User: The target is a RelE/ParE-family toxin from Carbonactinospora thermoautotrophica, and the binder is a nanobody. The site is awkward chemically: exposed phenylalanines that want greasy or aromatic cover sit beside arginine, lysine and aspartate, which want charge partners or polar contact. How does a single small surface serve both? These are the starting sequences, numbered straight along each chain, not by an antibody scheme.
Target: MAYRIIFDPYADAVRKTLPLAAKVALRALLAALARDPTVVGRSVGGNPFHRSASFGKHGLVFYFDDMRQTITIKEIIWAK
Starting nanobody: EVQLVESGGGLVQAGGSLRLSCVASGITLSDSMVAWYRQPPGNERDWVATIARERIAIADSVKGRFTVSRDNAKNTLYLQMNSLEPEDTATYYCWDGNHNIWGQGTLVTVSS

Predicted structure:
């Protein structure tokens, strides 16, 4: 039912360095993705498997949706 | 070094067919999300087709005319383009999403 969230090693490393406010916002985005990714984010260039979503004030996540209930977080950007 | 090299582009008449190849070195394509994109002259790069594990998706504008496949033994991604139209004219790029690597592109020109 819920989507499984997996972090690419590079993205996981960036996640650990985020400020507390960014970590809280990211956790909220991940919860939304796990519940229903169809209402979150947008495709990158039209590719339905490659998506992006914003979080908090300055955050952007690029992720893969394999359409088998797994979301793989590929890149996390916090532009402050 | 990791490299993607596209080939198979050229000039073809409308209604014709071409098969594009993308040979990877330094990575294993079978473990990646791999895709074809195209950039028409003077326009942005548009998505064409993706293979993600056992799943395939093809852009609506080319569905029924283009097919995408992968030969794991040759570490090569293919795009079979049939019933080509002038609107398919573009530089076609291969992309490996796991490593975020692009090829240099191969030009396809479809004349009417």
């Amino acid at each position: 039912m819920a989507y499984r969230i997996i972090f690419d090693p590079y993205a996981d490393a960036v996640r650990k360095t985020l400020p507390l406010a960014a970590k809280v916002a990211l956790r909220a985005l991940l919860a939304a993705l796990a519940r229903d990714p169809t209402v979150v984010g947008r495709s990158v260039g039209g590719n339905p498997f490659h998506r992006s979503a914003s979080f908090g004030k300055h955050g952007l996540v690029f992720y893969f949706d394999d359409m088998r209930q797994t979301i793989t977080i590929k890149e996390i950007i916090w532009a402050k | 070094e990791v490299q993607l090299v596209e080939s198979g582009g050229g000039l073809v008449q409308a209604g014709g067919s071409l098969r594009l190849s993308c040979v990877a070195s330094g990575i294993t394509l079978s473990d990646s999300m791999v895709a074809w994109y195209r950039q028409p002259p003077g326009n942005e790069r548009d998505w064409v087709a993706t293979i993600a594990r056992e799943r395939i998706a093809i852009a609506d504008s080319v569905k029924g005319r283009f097919t995408v496949s992968r030969d794991n033994a040759k570490n090569t991604l293919y795009l079979q383009m049939n019933s080509l139209e002038p609107e398919d004219t573009a530089t076609y790029y291969c992309w490996d999403g796991n490593h975020n690597i692009w090829g240099q592109g191969t030009l396809v020109t479809v004349s009417s």

Model: Everything here, structures and effects on binding alike, is computed by a structural model; it is likely, but no experiment has checked it. In the starting model, the binder's Met33 and Trp95 cover the target's Phe64, with Met33 also on Phe49 and Trp95 on His50. Binder Thr50 hydrogen-bonds to target Asn47, and framework Trp47 lies along the target's Gly45 to Pro48 loop. At the charged edge, binder Glu54 pairs with target Arg68, while binder Arg55 rests on Phe49, Met67 and Arg68 and hydrogen-bonds to the backbone of Met67.

User: Categorise Val34 to Met in CDR1 with Ala52 to Asn and Glu54 to Trp in CDR2: affinity-enhancing, affinity-reducing or affinity-neutral?

Model: Affinity-enhancing, by prediction, so all three carry forward. Glu54 gives up its salt bridge with target Arg68, and Trp54 packs on Arg68 and Asp66 instead. A broad aromatic ring can cover an arginine side chain well, which may help. Ala52 packed on Phe49; Asn52 only grazes Phe49 and Asp66. Residue 34 has no steady contact before or after. The three substitutions arrive together, so none earns the credit alone.

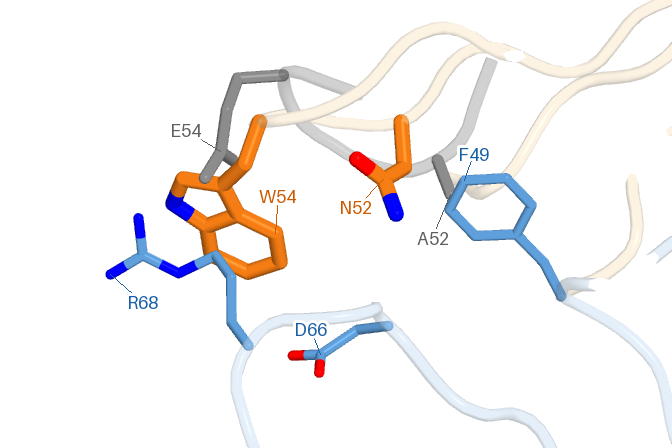
Glu54 to Trp and Ala52 to Asn, with the old side chains in gray, the new ones in orange and target residues Phe49, Asp66 and Arg68 in blue. The close-ups each come from a single predicted structure, whose polar contacts are dashed; the text goes by what most predictions agree on, which may be fewer bonds.

User: Can you tell me whether predicted binding gets worse or better with Asn52 to Ile in CDR2 plus Asn98 to Trp in CDR3?

Model: Worse, most likely, and the running best stands. Ile52 packs on target Phe49 and Asp66, where Asn52 had only brushed them. Trp98 keeps the backbone hydrogen bond to target Lys74 and adds packing on Phe64 and Thr72. Elsewhere, though, Trp54 loses Asp66, Trp47 loses a backbone hydrogen bond with Gly45, and Arg55 comes near the like-charged Arg68. The added bulk may cost more than it brings.

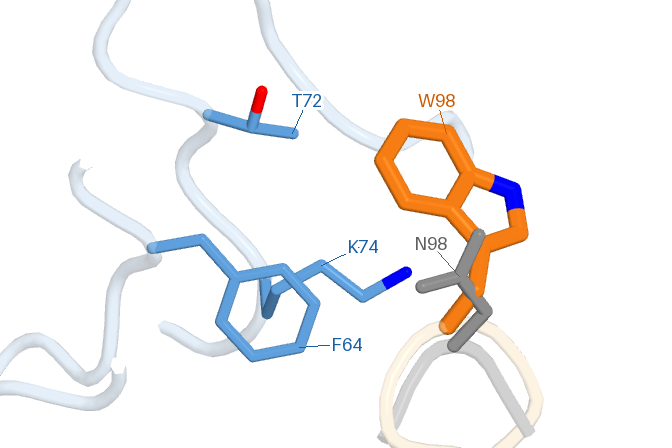
Asn98 to Trp beside target residues Phe64, Thr72 and Lys74.

User: How's predicted binding affected by Asn52 to Val and Trp54 to His in CDR2, with Gly97 to Asn in CDR3?

Model: Negatively, and by a large margin in the model; the running best is kept. Before the change, Trp54 covers target Asp66 and Arg68, while Asn52 and Gly97 make only light contact, Gly97 with Phe64 and Lys74. Afterwards the model can't place the binder reliably, so there are no new contacts to interpret. Histidine offers less aromatic surface than tryptophan, a possible factor, but the three changes can't be separated.

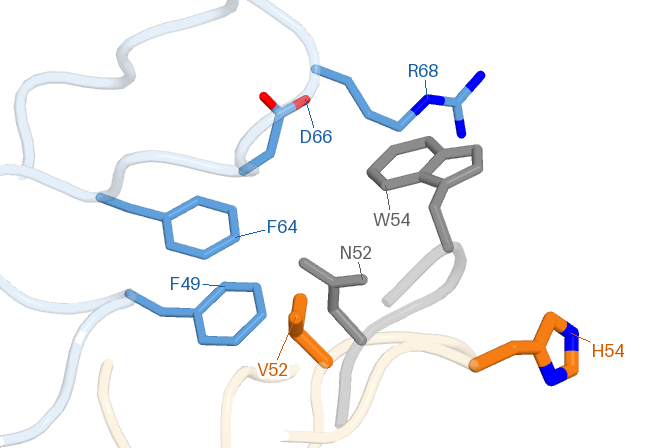
Asn52 to Val and Trp54 to His near target residues Phe49, Phe64, Asp66 and Arg68.

User: Categorise Arg55 to Tyr with Ala57 to Ile, both in CDR2.

Model: Affinity-reducing, the model predicts, so neither is kept. Arg55 packs on target Phe49 and Met67 and hydrogen-bonds to Met67's backbone. Tyr55 loses that bond but packs on Phe49, Met67 and Arg68. Ala57 touches Phe49 alone; Ile57 reaches Pro48, Phe49 and Met67. Packing grows at both positions, so the contacts don't explain the decline.

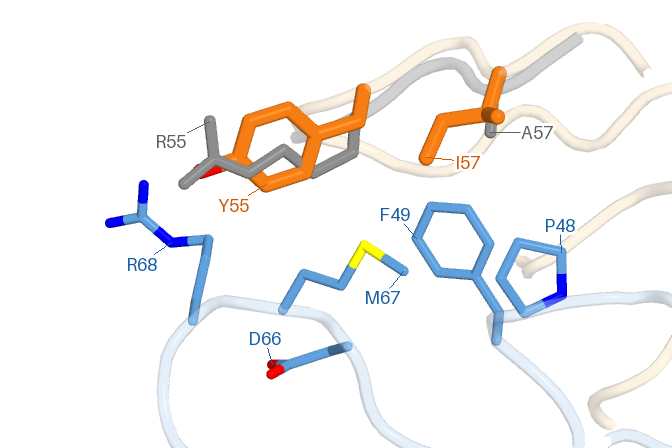
Arg55 to Tyr and Ala57 to Ile around target residues Pro48, Phe49, Asp66, Met67 and Arg68.

User: Does predicted binding get worse or better with Arg55 to His in CDR2 and Gly97 to Lys in CDR3?

Model: Worse, most likely, and far worse; the running best is unchanged. Arg55's contacts with Phe49 and Met67 and Gly97's light touch on Phe64 and Lys74 have no dependable replacement, because the modelled complex is no longer settled. Lys97 would put a positive charge near the target's own Lys74, which may contribute, though the pair can't be untangled.

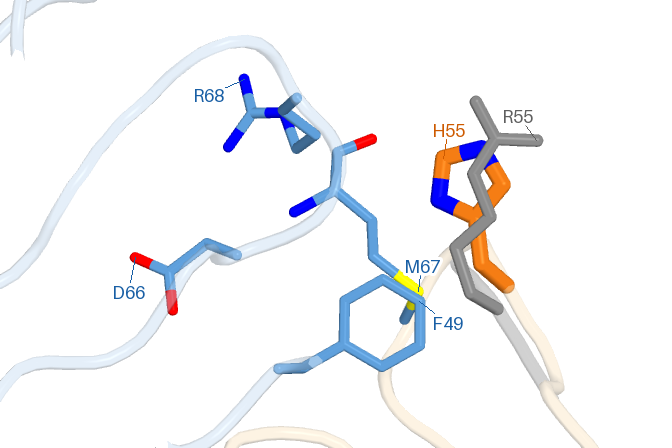
Arg55 to His near target residues Phe49, Asp66, Met67 and Arg68.

User: And Gly97 to Ser alone, in CDR3? How's predicted binding affected?

Model: Negatively, according to the model, so Gly97 stays. Glycine makes slight contact with target Phe64 and Lys74; Ser97 packs on Phe64. This substitution is alone, so the loss belongs to it, yet the contacts give no clear reason. Perhaps even a small side chain is unwelcome there.

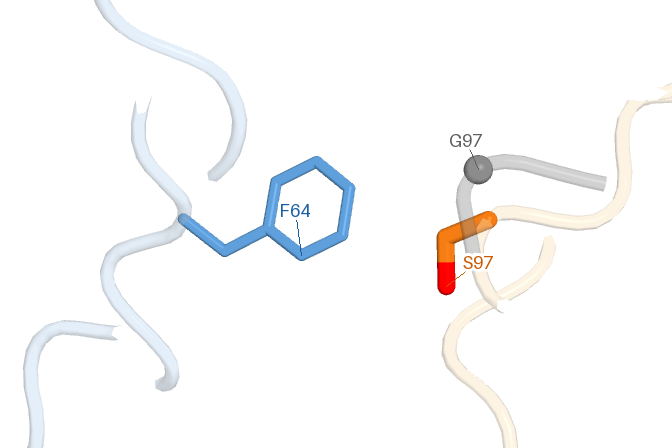
Gly97 to Ser against target residue Phe64.

User: Categorise Trp54 to Gln in CDR2, again on its own.

Model: Affinity-reducing, by prediction, and Trp54 remains. Tryptophan packs on target Asp66 and Arg68; Gln54 has no steady contact with the target. Arg55 now packs on Arg68, bringing two positive charges close together. Losing the aromatic surface is the likeliest reason, and here one substitution accounts for the whole effect.

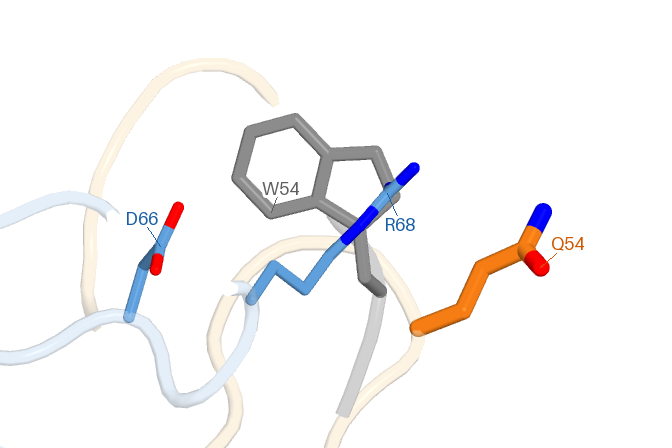
Trp54 to Gln beside target residues Asp66 and Arg68.

User: Does predicted binding get worse or better with Met33 to Gln in CDR1 and Thr50 to Ile in CDR2?

Model: Worse, most likely, by a wide margin, and the running best holds. Met33 packs on target Phe49 and Phe64; Thr50 packs on Phe49 and hydrogen-bonds to Asn47. The variant has no trustworthy placement, so its own contacts are unknown. Glutamine is a polar replacement beside two phenylalanines, and isoleucine can't make a side-chain hydrogen bond. Either could matter.

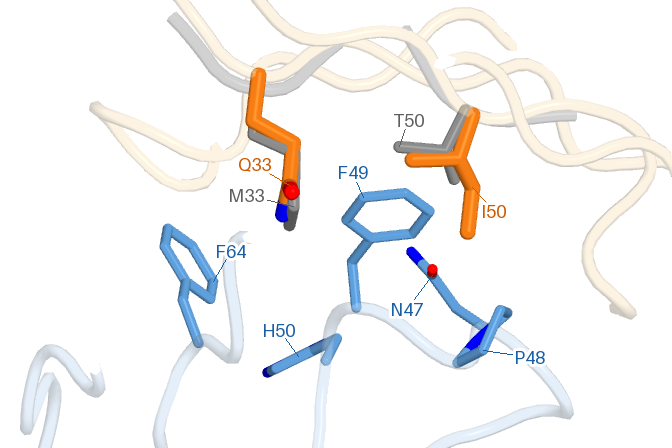
Met33 to Gln and Thr50 to Ile, laid onto the earlier design's pose, with target residues Asn47, Pro48, Phe49, His50 and Phe64.

User: How's predicted binding affected by Met33 to Asp in CDR1, with nothing else changed?

Model: Negatively, and severely in the model, so Met33 stays. The methionine sits against target Phe49 and Phe64, and with aspartate the model loses its grip on how the two proteins meet. A negative charge is a poor match for two greasy aromatic rings, which probably explains the damage. No other change shares the blame.

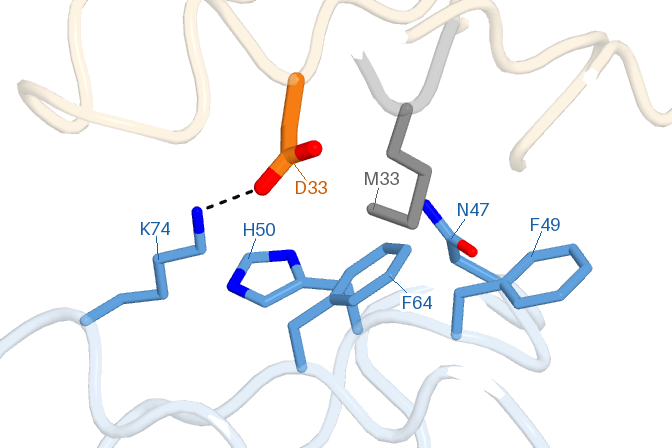
Met33 to Asp near target residues Asn47, Phe49, His50, Phe64 and Lys74.

User: Categorise Thr50 to Val and Ala57 to Asp in CDR2, with Trp95 to Val in CDR3.

Model: Affinity-reducing, and strongly so by prediction; none is adopted. Thr50 bonds to target Asn47 and packs on Phe49, Ala57 also packs on Phe49, and Trp95 covers His50 and Phe64. The altered complex has no reliable pose. Valine lacks threonine's hydroxyl and tryptophan's aromatic surface, while Asp57 brings charge towards Phe49. Any of these may hurt, and the trial can't rank them.

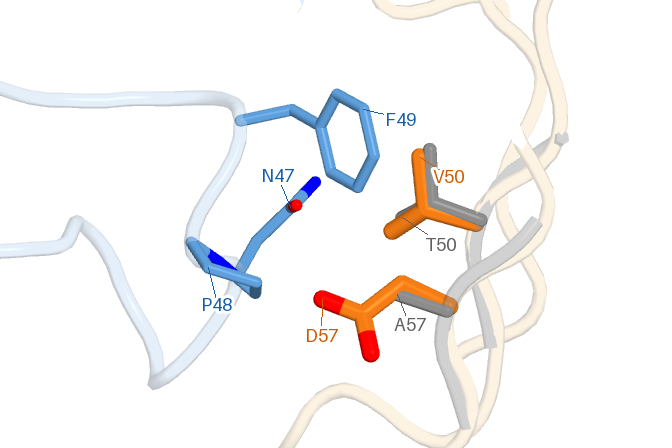
Thr50 to Val and Ala57 to Asp, laid onto the earlier design's pose, with target residues Asn47, Pro48 and Phe49.

User: Does predicted binding get worse or better with Ala35 to Leu in CDR1 and Asn98 to Asp in CDR3?

Model: Worse, most likely, and far worse, so the running best is retained. Ala35 lightly touches target Asn47, and Asn98 makes a backbone hydrogen bond to Lys74. The model finds no firm arrangement for the variant. Asp98 would suit a lysine neighbour by charge, so the larger Leu35 is the more natural suspect, but this trial alone can't settle it.

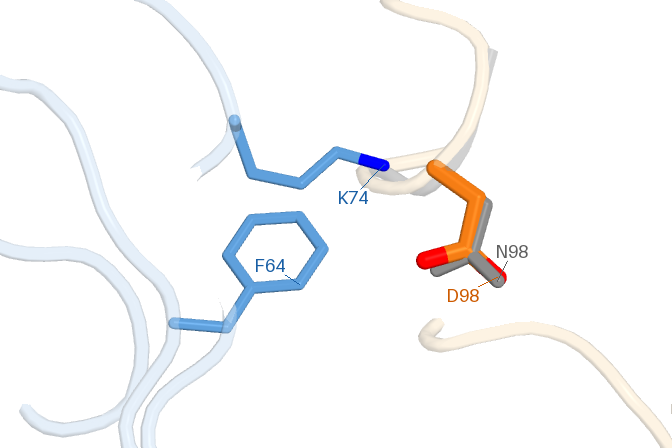
Asn98 to Asp, laid onto the earlier design's pose, near target residues Phe64 and Lys74.

User: How's predicted binding affected by Trp54 to Arg and Arg55 to Glu in CDR2, plus Asn98 to Val in CDR3?

Model: Negatively, with a large predicted loss, and nothing carries over. Trp54's packing on target Asp66 and Arg68 disappears, and Arg54 finds no steady contact. Glu55 packs on Arg68 but gives up Phe49 and Met67. Val98 keeps the backbone hydrogen bond to Lys74. The binder's Arg53 also moves against Arg68, so crowded positive charge may add to the loss of aromatic cover.

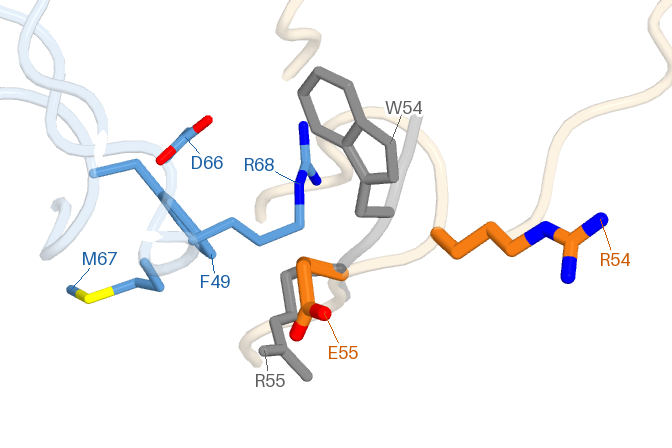
Arg55 to Glu and Trp54 to Arg around target residues Phe49, Asp66, Met67 and Arg68.

User: Categorise Ile58 to Tyr in CDR2 with Asn98 to Asp in CDR3.

Model: Affinity-enhancing, the model predicts, and both join the running best. Asn98's backbone hydrogen bond to target Lys74 gives way to a salt bridge from Asp98, a sensible pairing of opposite charges. Residue 58 has no steady target contact in either form, so any contribution from Tyr58 is unexplained, though not excluded.

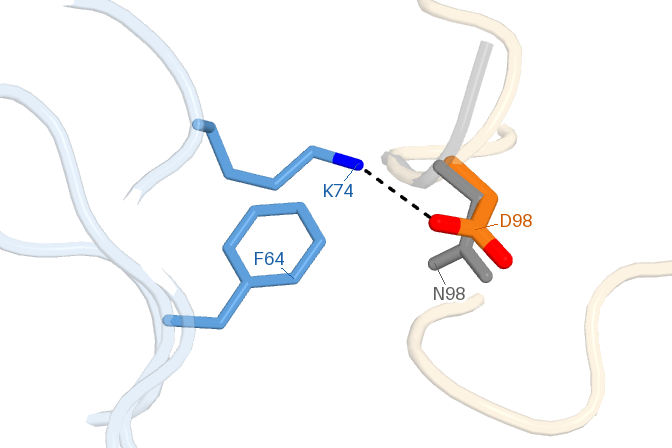
Asn98 to Asp facing target residues Phe64 and Lys74.

User: Does predicted binding get worse or better with Arg55 to Leu in CDR2 and Asp98 to Tyr in CDR3?

Model: Worse, most likely, so the running best keeps Arg55 and Asp98. Leu55 still packs on target Phe49 and Met67 but lacks the hydrogen bond to Met67's backbone. Tyr98 packs on Phe64 and makes a backbone hydrogen bond to Lys74, in place of the salt bridge. Losing that charge pairing is a plausible cause, though the two changes come together.

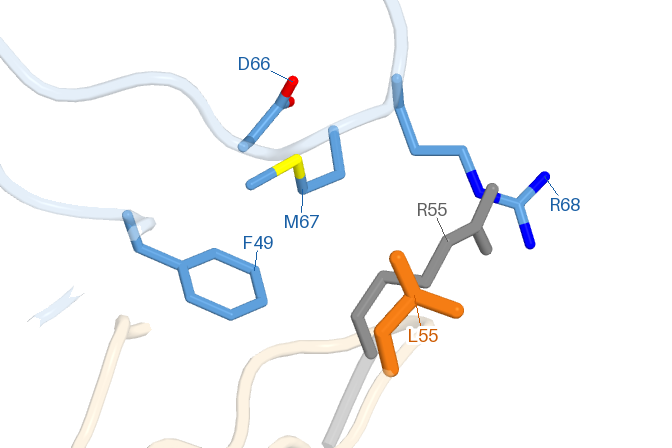
Arg55 to Leu near target residues Phe49, Asp66, Met67 and Arg68.

User: How's predicted binding affected by Asn52 to Ser and Arg55 to Gly, both in CDR2?

Model: Negatively, and heavily by prediction; the running best is untouched. In that design, Asn52's side chain hydrogen-bonds to the backbone of target Asp66, whereas Ser52 has no steady contact. Gly55 merely skims Phe49. Trp54 shifts onto Phe49 and Phe64 and leaves Arg68, and Ala57 comes off Phe49. The lost polar contact at 52 may matter, but this pair doesn't divide the blame.

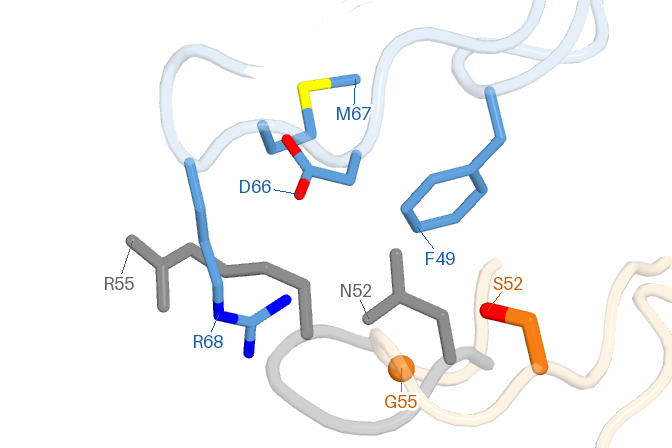
Arg55 to Gly and Asn52 to Ser near target residues Phe49, Asp66, Met67 and Arg68.

User: Then categorise Arg55 to Gly alone, with Asn52 left in place.

Model: Affinity-enhancing, by prediction, and Gly55 is carried forward. Arg55's packing and hydrogen bond shrink to a faint touch on target Met67, but Ser32 gains packing on Phe64, Tyr37 on Asn47 and Trp47 on Phe49. Removing a bulky, charged side chain may let its neighbours sit better. Since Gly55 helps by itself, the heavy loss in the previous trial points to Ser52.

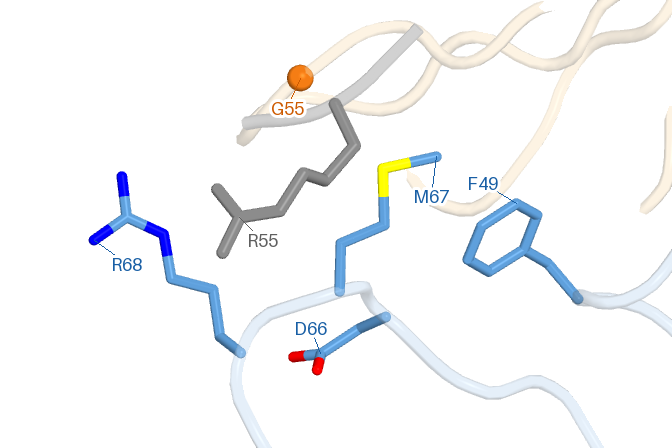
Arg55 to Gly near target residues Phe49, Asp66, Met67 and Arg68.

User: That is the last trial. Which design is the overall best?

Model: The one just reached, carrying Met34, Asn52, Trp54, Gly55, Tyr58 and Asp98. It is predicted to bind far better than the start, with a confidently modelled interface.
Final nanobody: EVQLVESGGGLVQAGGSLRLSCVASGITLSDSMMAWYRQPPGNERDWVATINRWGIAYADSVKGRFTVSRDNAKNTLYLQMNSLEPEDTATYYCWDGDHNIWGQGTLVTVSS

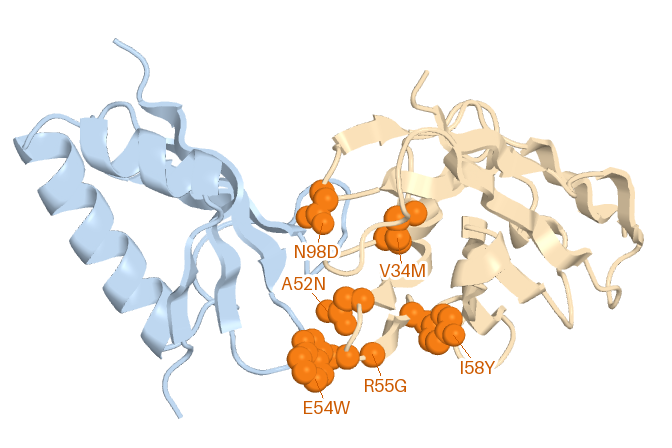
The whole final complex, target in pale blue and binder in pale orange, with the side chains that differ from the start as orange spheres.

User: So what does this target want from a binder?

Model: The predictions favor a greasy, aromatic centre with well-placed polar contacts around it. Against target Phe49 and Phe64, they favor an uncharged, greasy residue at 33, where aspartate alone is very costly. Trp95 covers Phe64 and His50, and Thr50 reaches Asn47; both look worth keeping, though their replacements were tried only in company. Framework Tyr37 and Trp47 hold the Gly45 to Pro48 loop and were never varied.

Around the edge, position 54 wants a broad aromatic: tryptophan covers Asp66 and Arg68, and glutamine alone is worse. Position 52 wants asparagine, whose side chain reaches Asp66's backbone; serine appears costly, and isoleucine and valine appear only in losing combinations. Position 98 favors aspartate for Lys74, though its gain came alongside Tyr58.

Small residues matter too. Glycine is favored at 55, where more contact did not mean better predicted binding, and at 97, where even serine costs something. Keeping alanine at 35 and 57 is the cautious choice, since larger or charged replacements there fared badly, but always with other changes. Above all, the predictions advise against charge facing the phenylalanines, extra positive charge near Arg68, and bulk added merely to gain contact.